Editing a minibinder against a GGDEF domain protein

The target was a diguanylate cyclase (GGDEF) domain-containing protein from Arboricoccus pini, possibly represented by just one domain. Its site consisted of a beta strand flanked by helices, with hydrophobic surfaces bordered by charged residues.

Target sequence: MHFFAFYDVLTGLPNRRLFLEKLLQSLEHARVINGMVAVLLLDLDRFRLINESLGFATGDQVLSAVAGRLVAQLGEQETTARLSSDEFIILVPNVGSVEAAGKMARHLLETIRSGLVLADHELSL

Starting binder, 67 residues: PPLPPVIYGVLSDDDDEIGEPEGEAVVDEANVFDEIVAILRAARDRDRDRDRDRPRFLRIAIAVVVV

Predicted starting complex, target first:
Amino acid sequence: MHFFAFYDVLTGLPNRRLFLEKLLQSLEHARVINGMVAVLLLDLDRFRLINESLGFATGDQVLSAVAGRLVAQLGEQETTARLSSDEFIILVPNVGSVEAAGKMARHLLETIRSGLVLADHELSL
Amino acid sequence: PPLPPVIYGVLSDDDDEIGEPEGEAVVDEANVFDEIVAILRAARDRDRDRDRDRPRFLRIAIAVVVV
């Protein structure tokens, strides 16, 4: 089995392929239970500036920290993947409402922002 | 069969307000991942363009699929 066929080496998160498999499974299940599935795209707007100003090692540390925060905040049912250098995608297979999805997104945003400020690199989040 | 409408919107780390849905889109189940990603990236880009005077570090675009 090739670990890299399904996982991102830097963050240990699922890759696009594994995320797609989970998404299709979640949509099928949601159809059976008349549920709602949420997909969140988290973007690090200033990630290129971090790499240019502080170097790629610091950029990699930021990506790993974001990944760790996402995994810590999310349960076993949710799936997080890294899509590109500065994009993370999150699958929430069963939300109760559009409002509930928004509240989860706000919580993730607040938690990740606060953690990155504490990283002591003056990232100005 | 086609999926129900996808409801989407954007939040950013500097906003005090809950983002309101921007709209709805119908997506094809055969391309659901790529279509959802395209919708979310477009919403993020529009939000970034509207807030060019306020530096951001984090944005979250949200899509809800009602099945």

The binder's third strand paired with the target backbone from Val37 to Asp45. Its helix lay on one side, near target Phe19 and Leu83, and its first strand on the other, near target Arg106. Each round edited the incumbent, the best binder so far. All structures and binding outcomes came from computation, not measurement.

Round 1. G9F replaced a first-strand glycine that had no stable target contact. Carrying G9F, the binder formed a stronger predicted interaction than the incumbent, and the edit was kept. Phe9 rested against target Val98 and Gly102, probably burying more nonpolar surface. Binder Ser12 also gained a backbone hydrogen bond to target Arg106, and binder Asp13 a salt bridge to target Arg113.

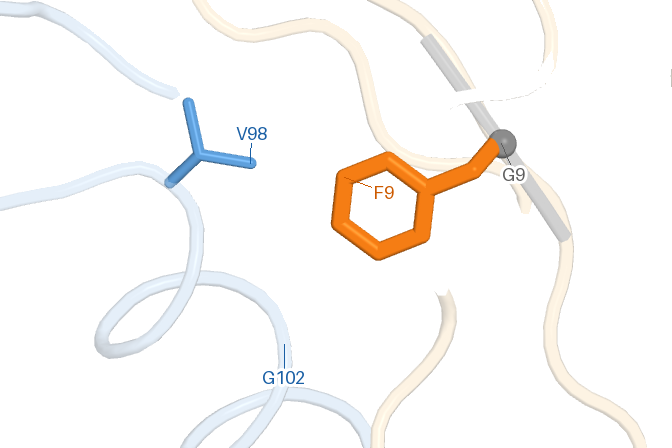
G9F beside target Val98 and Gly102, with the old residue gray, the new one orange and target residues blue. Only one of the repeated predictions is pictured each time, with dashes for its possible hydrogen bonds; the text counts only contacts that most of the models share.

Round 2. Consider P1S, P5H, L11V and L40R. The prolines had made little or no contact, while binder Leu11 touched target Gly102, Ala105 and Arg106, and binder Leu40 touched target Val39 and Leu41. The set worsened predicted binding and was dropped. Val11 only grazed the target, and Arg40 left target Val39 while bridging to Asp43 and Glu87. Lost packing may have outweighed the new charge pairs, though no edit was isolated.

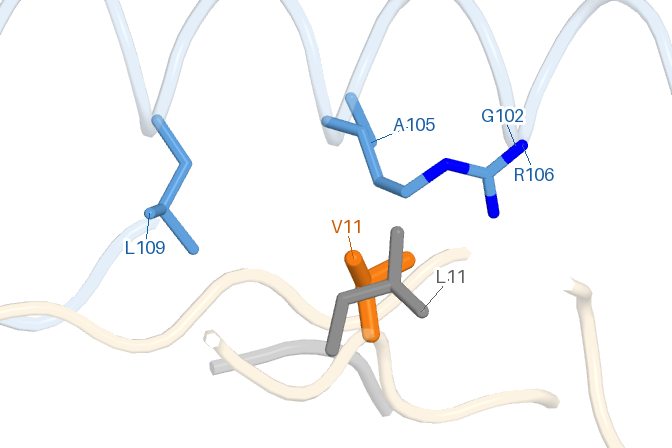
L11V with target Gly102, Ala105, Arg106 and Leu109.

Round 3. L11I changed only that first-strand leucine, beside target Gly102, Ala105 and Arg106. Versus the incumbent, the variant was predicted to bind about equally well and was not kept. Ile11 exchanged target Gly102 for Leu109, apparently an even hydrophobic trade.

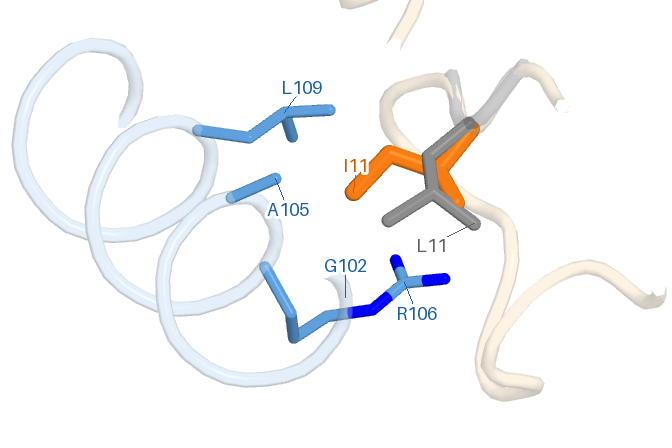
L11I with target Gly102, Ala105, Arg106 and Leu109.

Round 4. I36T altered a helix residue lying against target Val39. It was binding-neutral in the prediction and was set aside. Threonine, beta-branched like isoleucine, preserved the contact, perhaps through its methyl group, although binder Asp13 lost its salt bridge.

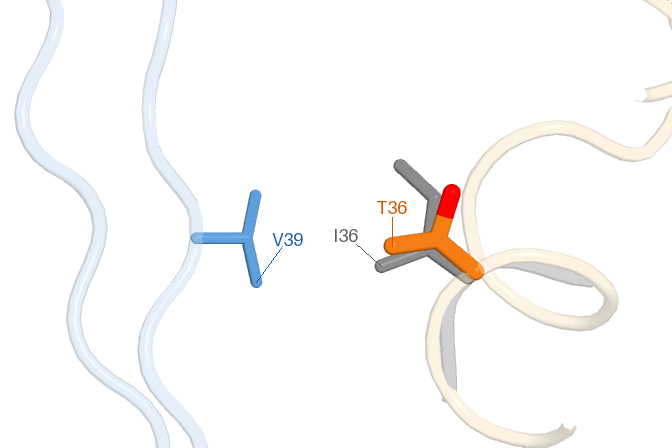
I36T beside target Val39.

Round 5. V67P replaced the binder's last residue, which touched target Ala30 and Arg31. Carrying it, the binder roughly matched the incumbent's computed binding, so the incumbent stayed. Pro67 kept both contacts and added target Leu27. A chain end probably accommodated the rigid ring easily.

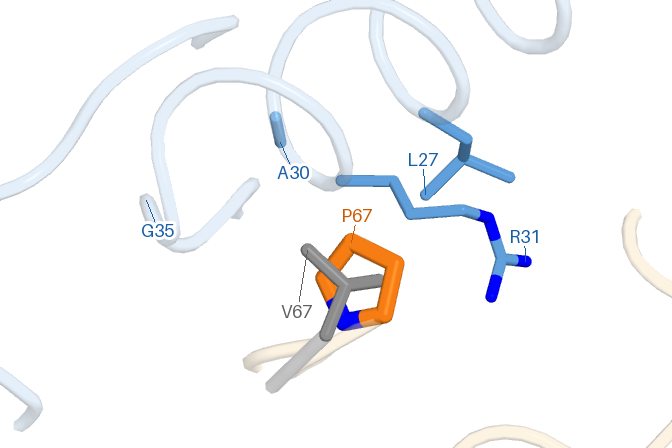
V67P with target Leu27, Ala30, Arg31 and Gly35.

Round 6. Consider E29V, D34N, R48K and V66A. Binder Glu29 had paired with target Arg31, Asp34 with target Arg16, and Arg48 with target Asp43 and Asp45, while Val66 touched target Met36. The set left predicted binding about unchanged and was not adopted. Of those salt bridges, only the one to Asp43 survived, suggesting that the others contributed little, although a new backbone bond from binder Val67 to target Gly35 may have compensated.

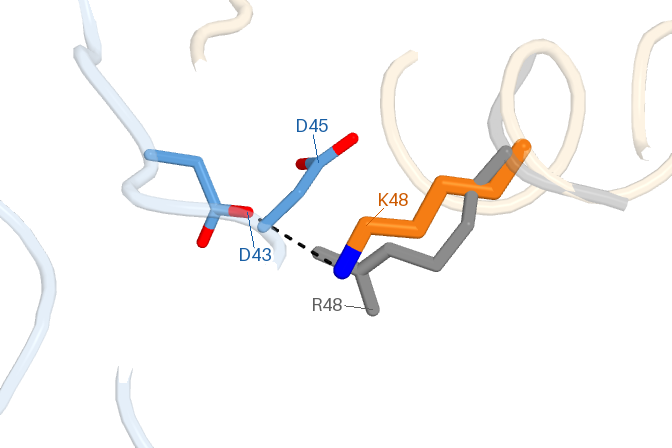
R48K with target Asp43 and Asp45.

Round 7. R41P removed a helix arginine paired with target Glu87. Versus the incumbent, the variant was predicted to be a far weaker binder and was discarded. Pro41 scarcely reached the target, and binder Val37, Leu40 and Arg48 each lost contact with a partner. Proline lacks the amide hydrogen that helices rely on, so a disturbed helix was the likely cause.

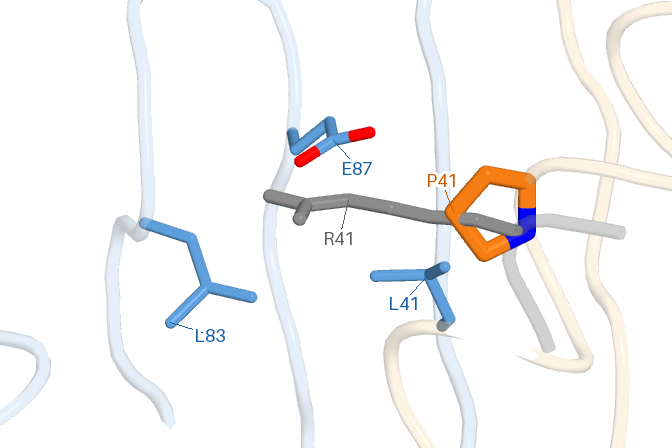
R41P with target Leu41, Leu83 and Glu87.

Round 8. P2A changed a loop residue that only brushed target Arg31. The edit was computed to be binding-neutral and was not retained. Ala2 made no lasting contact, so there was probably little to lose.

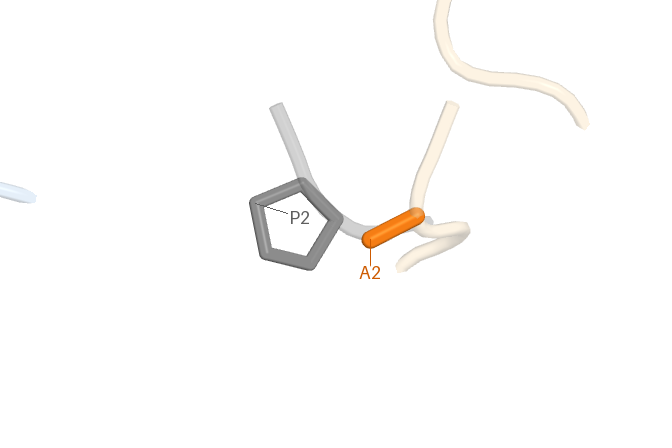
P2A, with no target residue near enough to draw.

Round 9. R44F replaced a helix arginine that formed salt bridges with target Asp43 and Glu87. Carrying it, the binder formed a weaker modelled interaction, and the incumbent stood. Phe44 lay against target Leu41 and Asp43, while binder Leu40 lost target Val39. A neutral ring was probably a poor substitute for a positive charge beside Asp43.

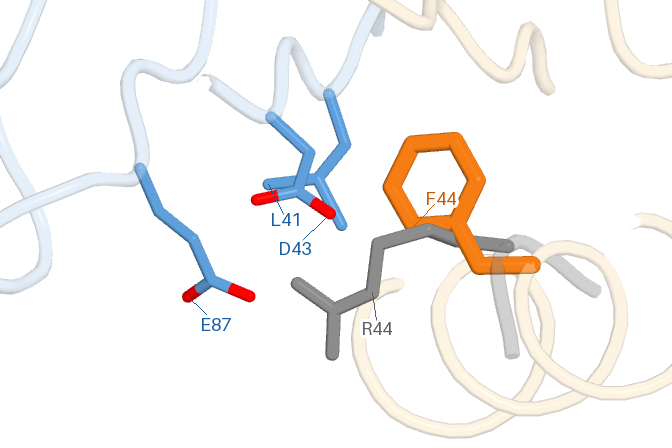
R44F with target Leu41, Asp43 and Glu87.

Round 10. Consider V32L, R48H, L58W and A63Y. In the binder's helix, Val32 had touched target Leu27, and Arg48 target Asp43 and Asp45. In its third strand, Leu58 nestled among target Leu44, Leu109, Ile112 and Arg113, and Ala63 bonded to target Val39. Predicted binding fell sharply, and the set was rejected. The pose shifted: Trp58 moved to target Arg46, Ile50 and Leu116, and Tyr63 bonded to target Leu41, displacing the strand pairing by two residues. The bulky rings may have forced this slip, but neither was tested alone.

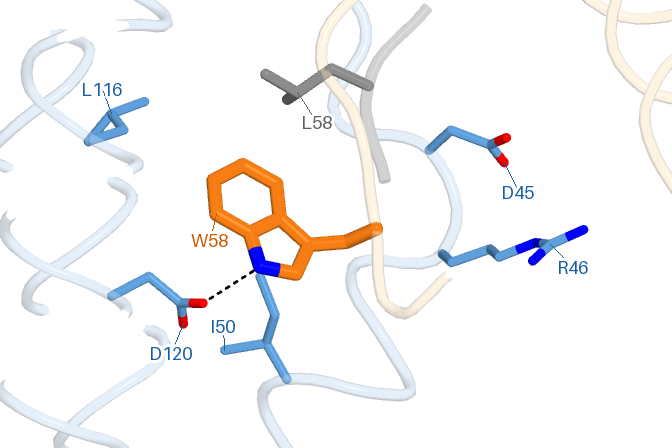
L58W near target Arg46, Ile50 and Leu116, with the old binder laid onto the new pose.

Round 11. L11I returned alongside the loop edits D14G, I18V and F57L. Binder Leu11 had touched target Gly102, Ala105 and Arg106, Asp14 had no steady partner, Ile18 met target Gly102 and Lys103, and Phe57 bonded to the backbone of target Asp45. Versus the incumbent, this variant was the stronger predicted binder and replaced it. Ile11 reached target Leu109, Val18 kept target Gly102, and Leu57 added target Arg46 and Leu116. Repacking may have helped, but L11I alone had been neutral, and the credit belonged to the set.

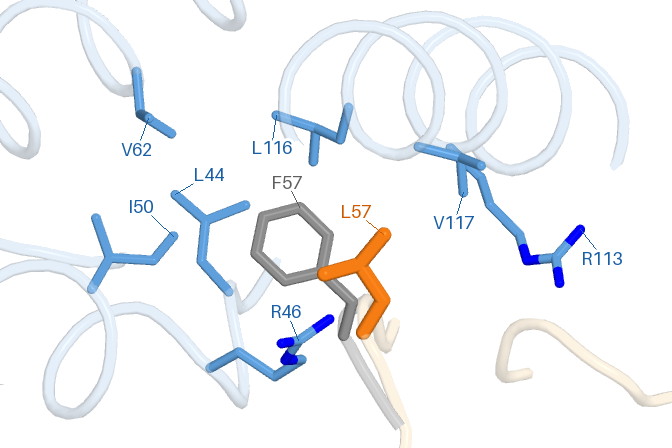
F57L with target residues including Arg46, Ile50 and Leu116.

Round 12. P4L changed a first-strand proline with no persistent target contact. It was a gain for predicted binding and was carried forward. Leu4 merely grazed target Leu27 and Arg31, so the contacts did not explain the result.

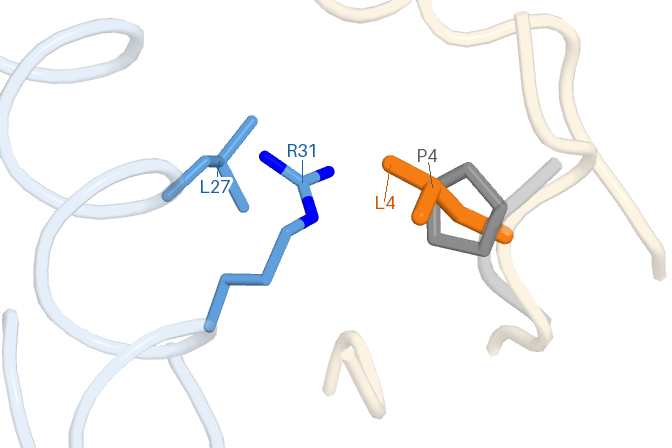
P4L with target Leu27 and Arg31.

Round 13. L4Y, D15N, L40F and V65L came together. Binder Leu4 and Val65 had lain by target Leu27, Asp15 bonded to target Arg106, and Leu40 touched target Val39 and Leu41. Carrying these edits, the binder formed a weaker predicted interaction, and they were dropped. Tyr4 and Phe40 gained contacts and Leu65 held its own, but Asn15 lost its bond and binder Phe33 left target Leu20 and Leu23. The larger side chains may collectively have crowded the helix.

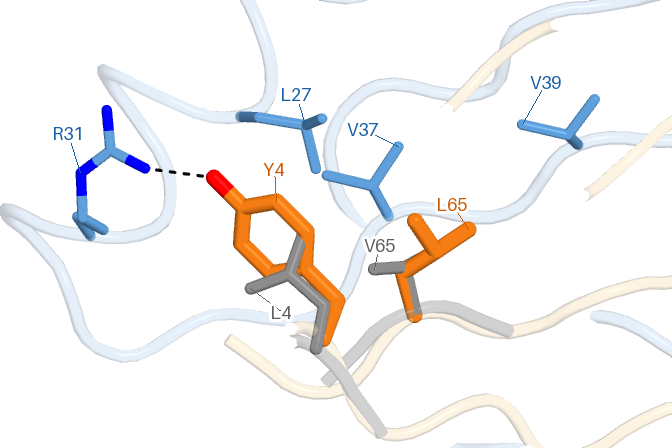
V65L and L4Y with target Leu27, Arg31, Val37 and Val39.

Round 14. Consider S12A, G19P, I36T and V67P. Binder Ser12 had bonded to target Arg106, Gly19 had no stable contact, Ile36 touched target Val39, and Val67 met target Ala30 and Arg31. The set improved predicted binding and was kept. Thr36 held its contact, Pro67 added target Leu27, and binder Asp16 bonded to Arg106 as Ala12 let go. I36T and V67P had each been neutral earlier, so a reshaped loop or a combined effect was plausible.

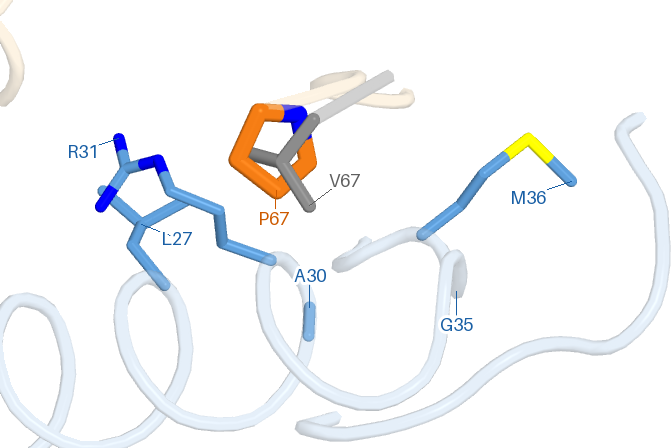
V67P with target residues including Leu27, Ala30 and Arg31.

Round 15. V37H, R41F, L57Y and L58A replaced residues touching, respectively, target Leu83, Glu87, Leu123 and the pocket around Leu109. The set was binding-neutral in the model and was not adopted. Ala58 only skimmed the pocket and target Glu87 lost its salt bridges, but His37 hydrogen-bonded to Glu87, and Tyr57 engaged target Leu116, Val117 and Asp120. Gains and losses may have cancelled.

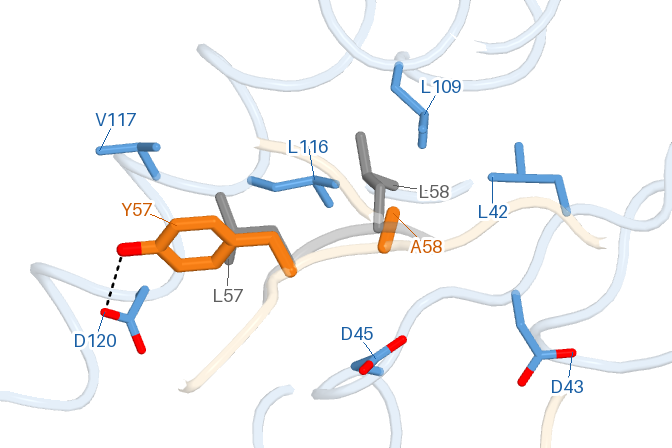
L57Y and L58A with target residues including Leu109, Leu116, Val117 and Asp120.

Round 16. L57F restored phenylalanine where leucine had touched target Leu123 and bonded to Asp45. Versus the incumbent, the variant was expected to bind about as well and was not kept. Phe57 met target Arg46 and retained the backbone bond, suggesting that F57L alone had not driven round 11.

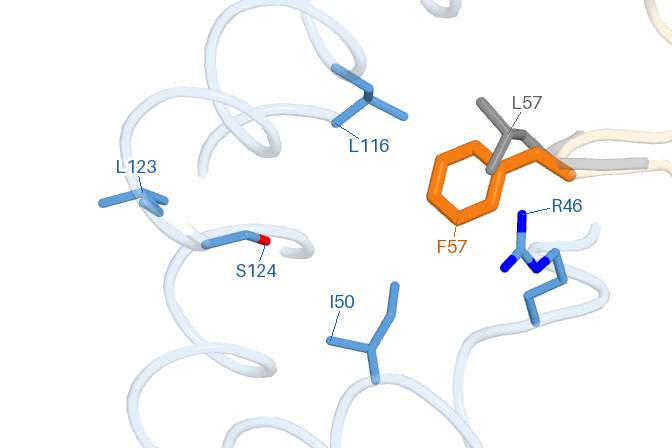
L57F with target residues including Arg46, Leu116 and Leu123.

Round 17. E29K, V32L, D34N and L40V changed the partners of target Arg31, Leu27, Arg16 and the Val39–Leu41 patch, respectively. Carrying them, the binder about matched the incumbent's predicted binding, and the incumbent remained. Lys29 disengaged, Asn34 hydrogen-bonded to target Arg16, Leu32 added target Leu23, and Val40 lost target Val39. The two salt bridges again appeared dispensable.

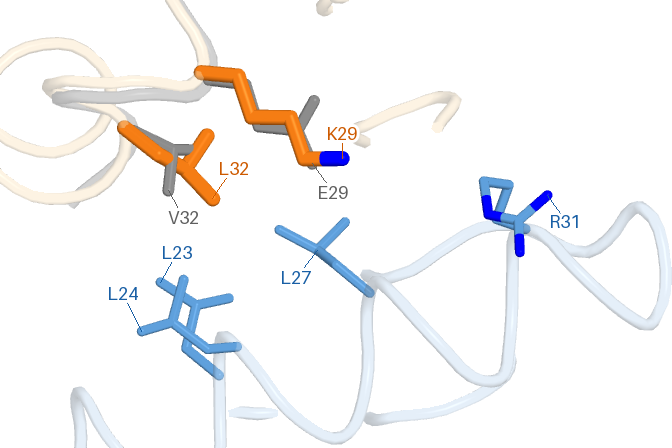
V32L and E29K with target Leu23, Leu24, Leu27 and Arg31.

The best design emerged in round 14 and carried P4L, G9F, L11I, S12A, D14G, I18V, G19P, I36T, F57L and V67P. It was predicted to bind far better than the start, with a confidently modelled interface.

Final sequence: PPLLPVIYFVIADGDDEVPEPEGEAVVDEANVFDETVAILRAARDRDRDRDRDRPRLLRIAIAVVVP

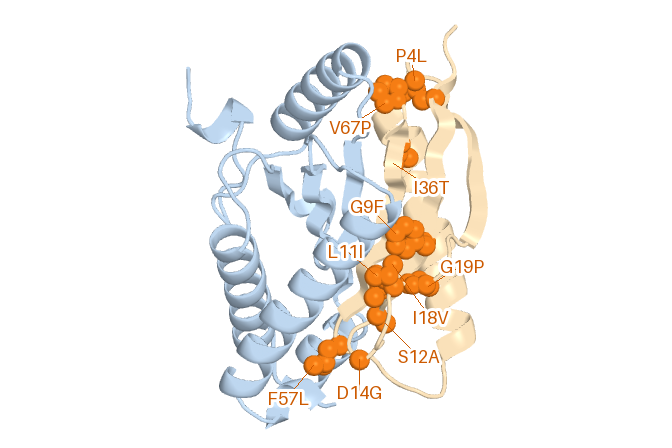
The final complex, with the target pale blue, the binder pale orange and side chains changed from the start as orange spheres.

The predictions favored a binder whose residues 57 to 65 stayed in register with the target strand, with hydrophobic Ile60, Ile62 and Val64 packed alongside. Binder Leu58 filled a pocket, though alanine was tolerated amid other edits, and position 57 accepted leucine or phenylalanine. On one flank, they favored phenylalanine at binder position 9 and leucine or isoleucine at 11. On the other, they favored an unbroken binder helix, with Phe33 and an aliphatic residue at 40 covering nonpolar surface and positive Arg44 facing target Asp43. Acids at binder positions 29 and 34 seemed optional. The predictions disfavored proline within the helix, an aromatic ring replacing Arg44, and combinations that put bulky residues at 58 and 63 or at 4, 40 and 65.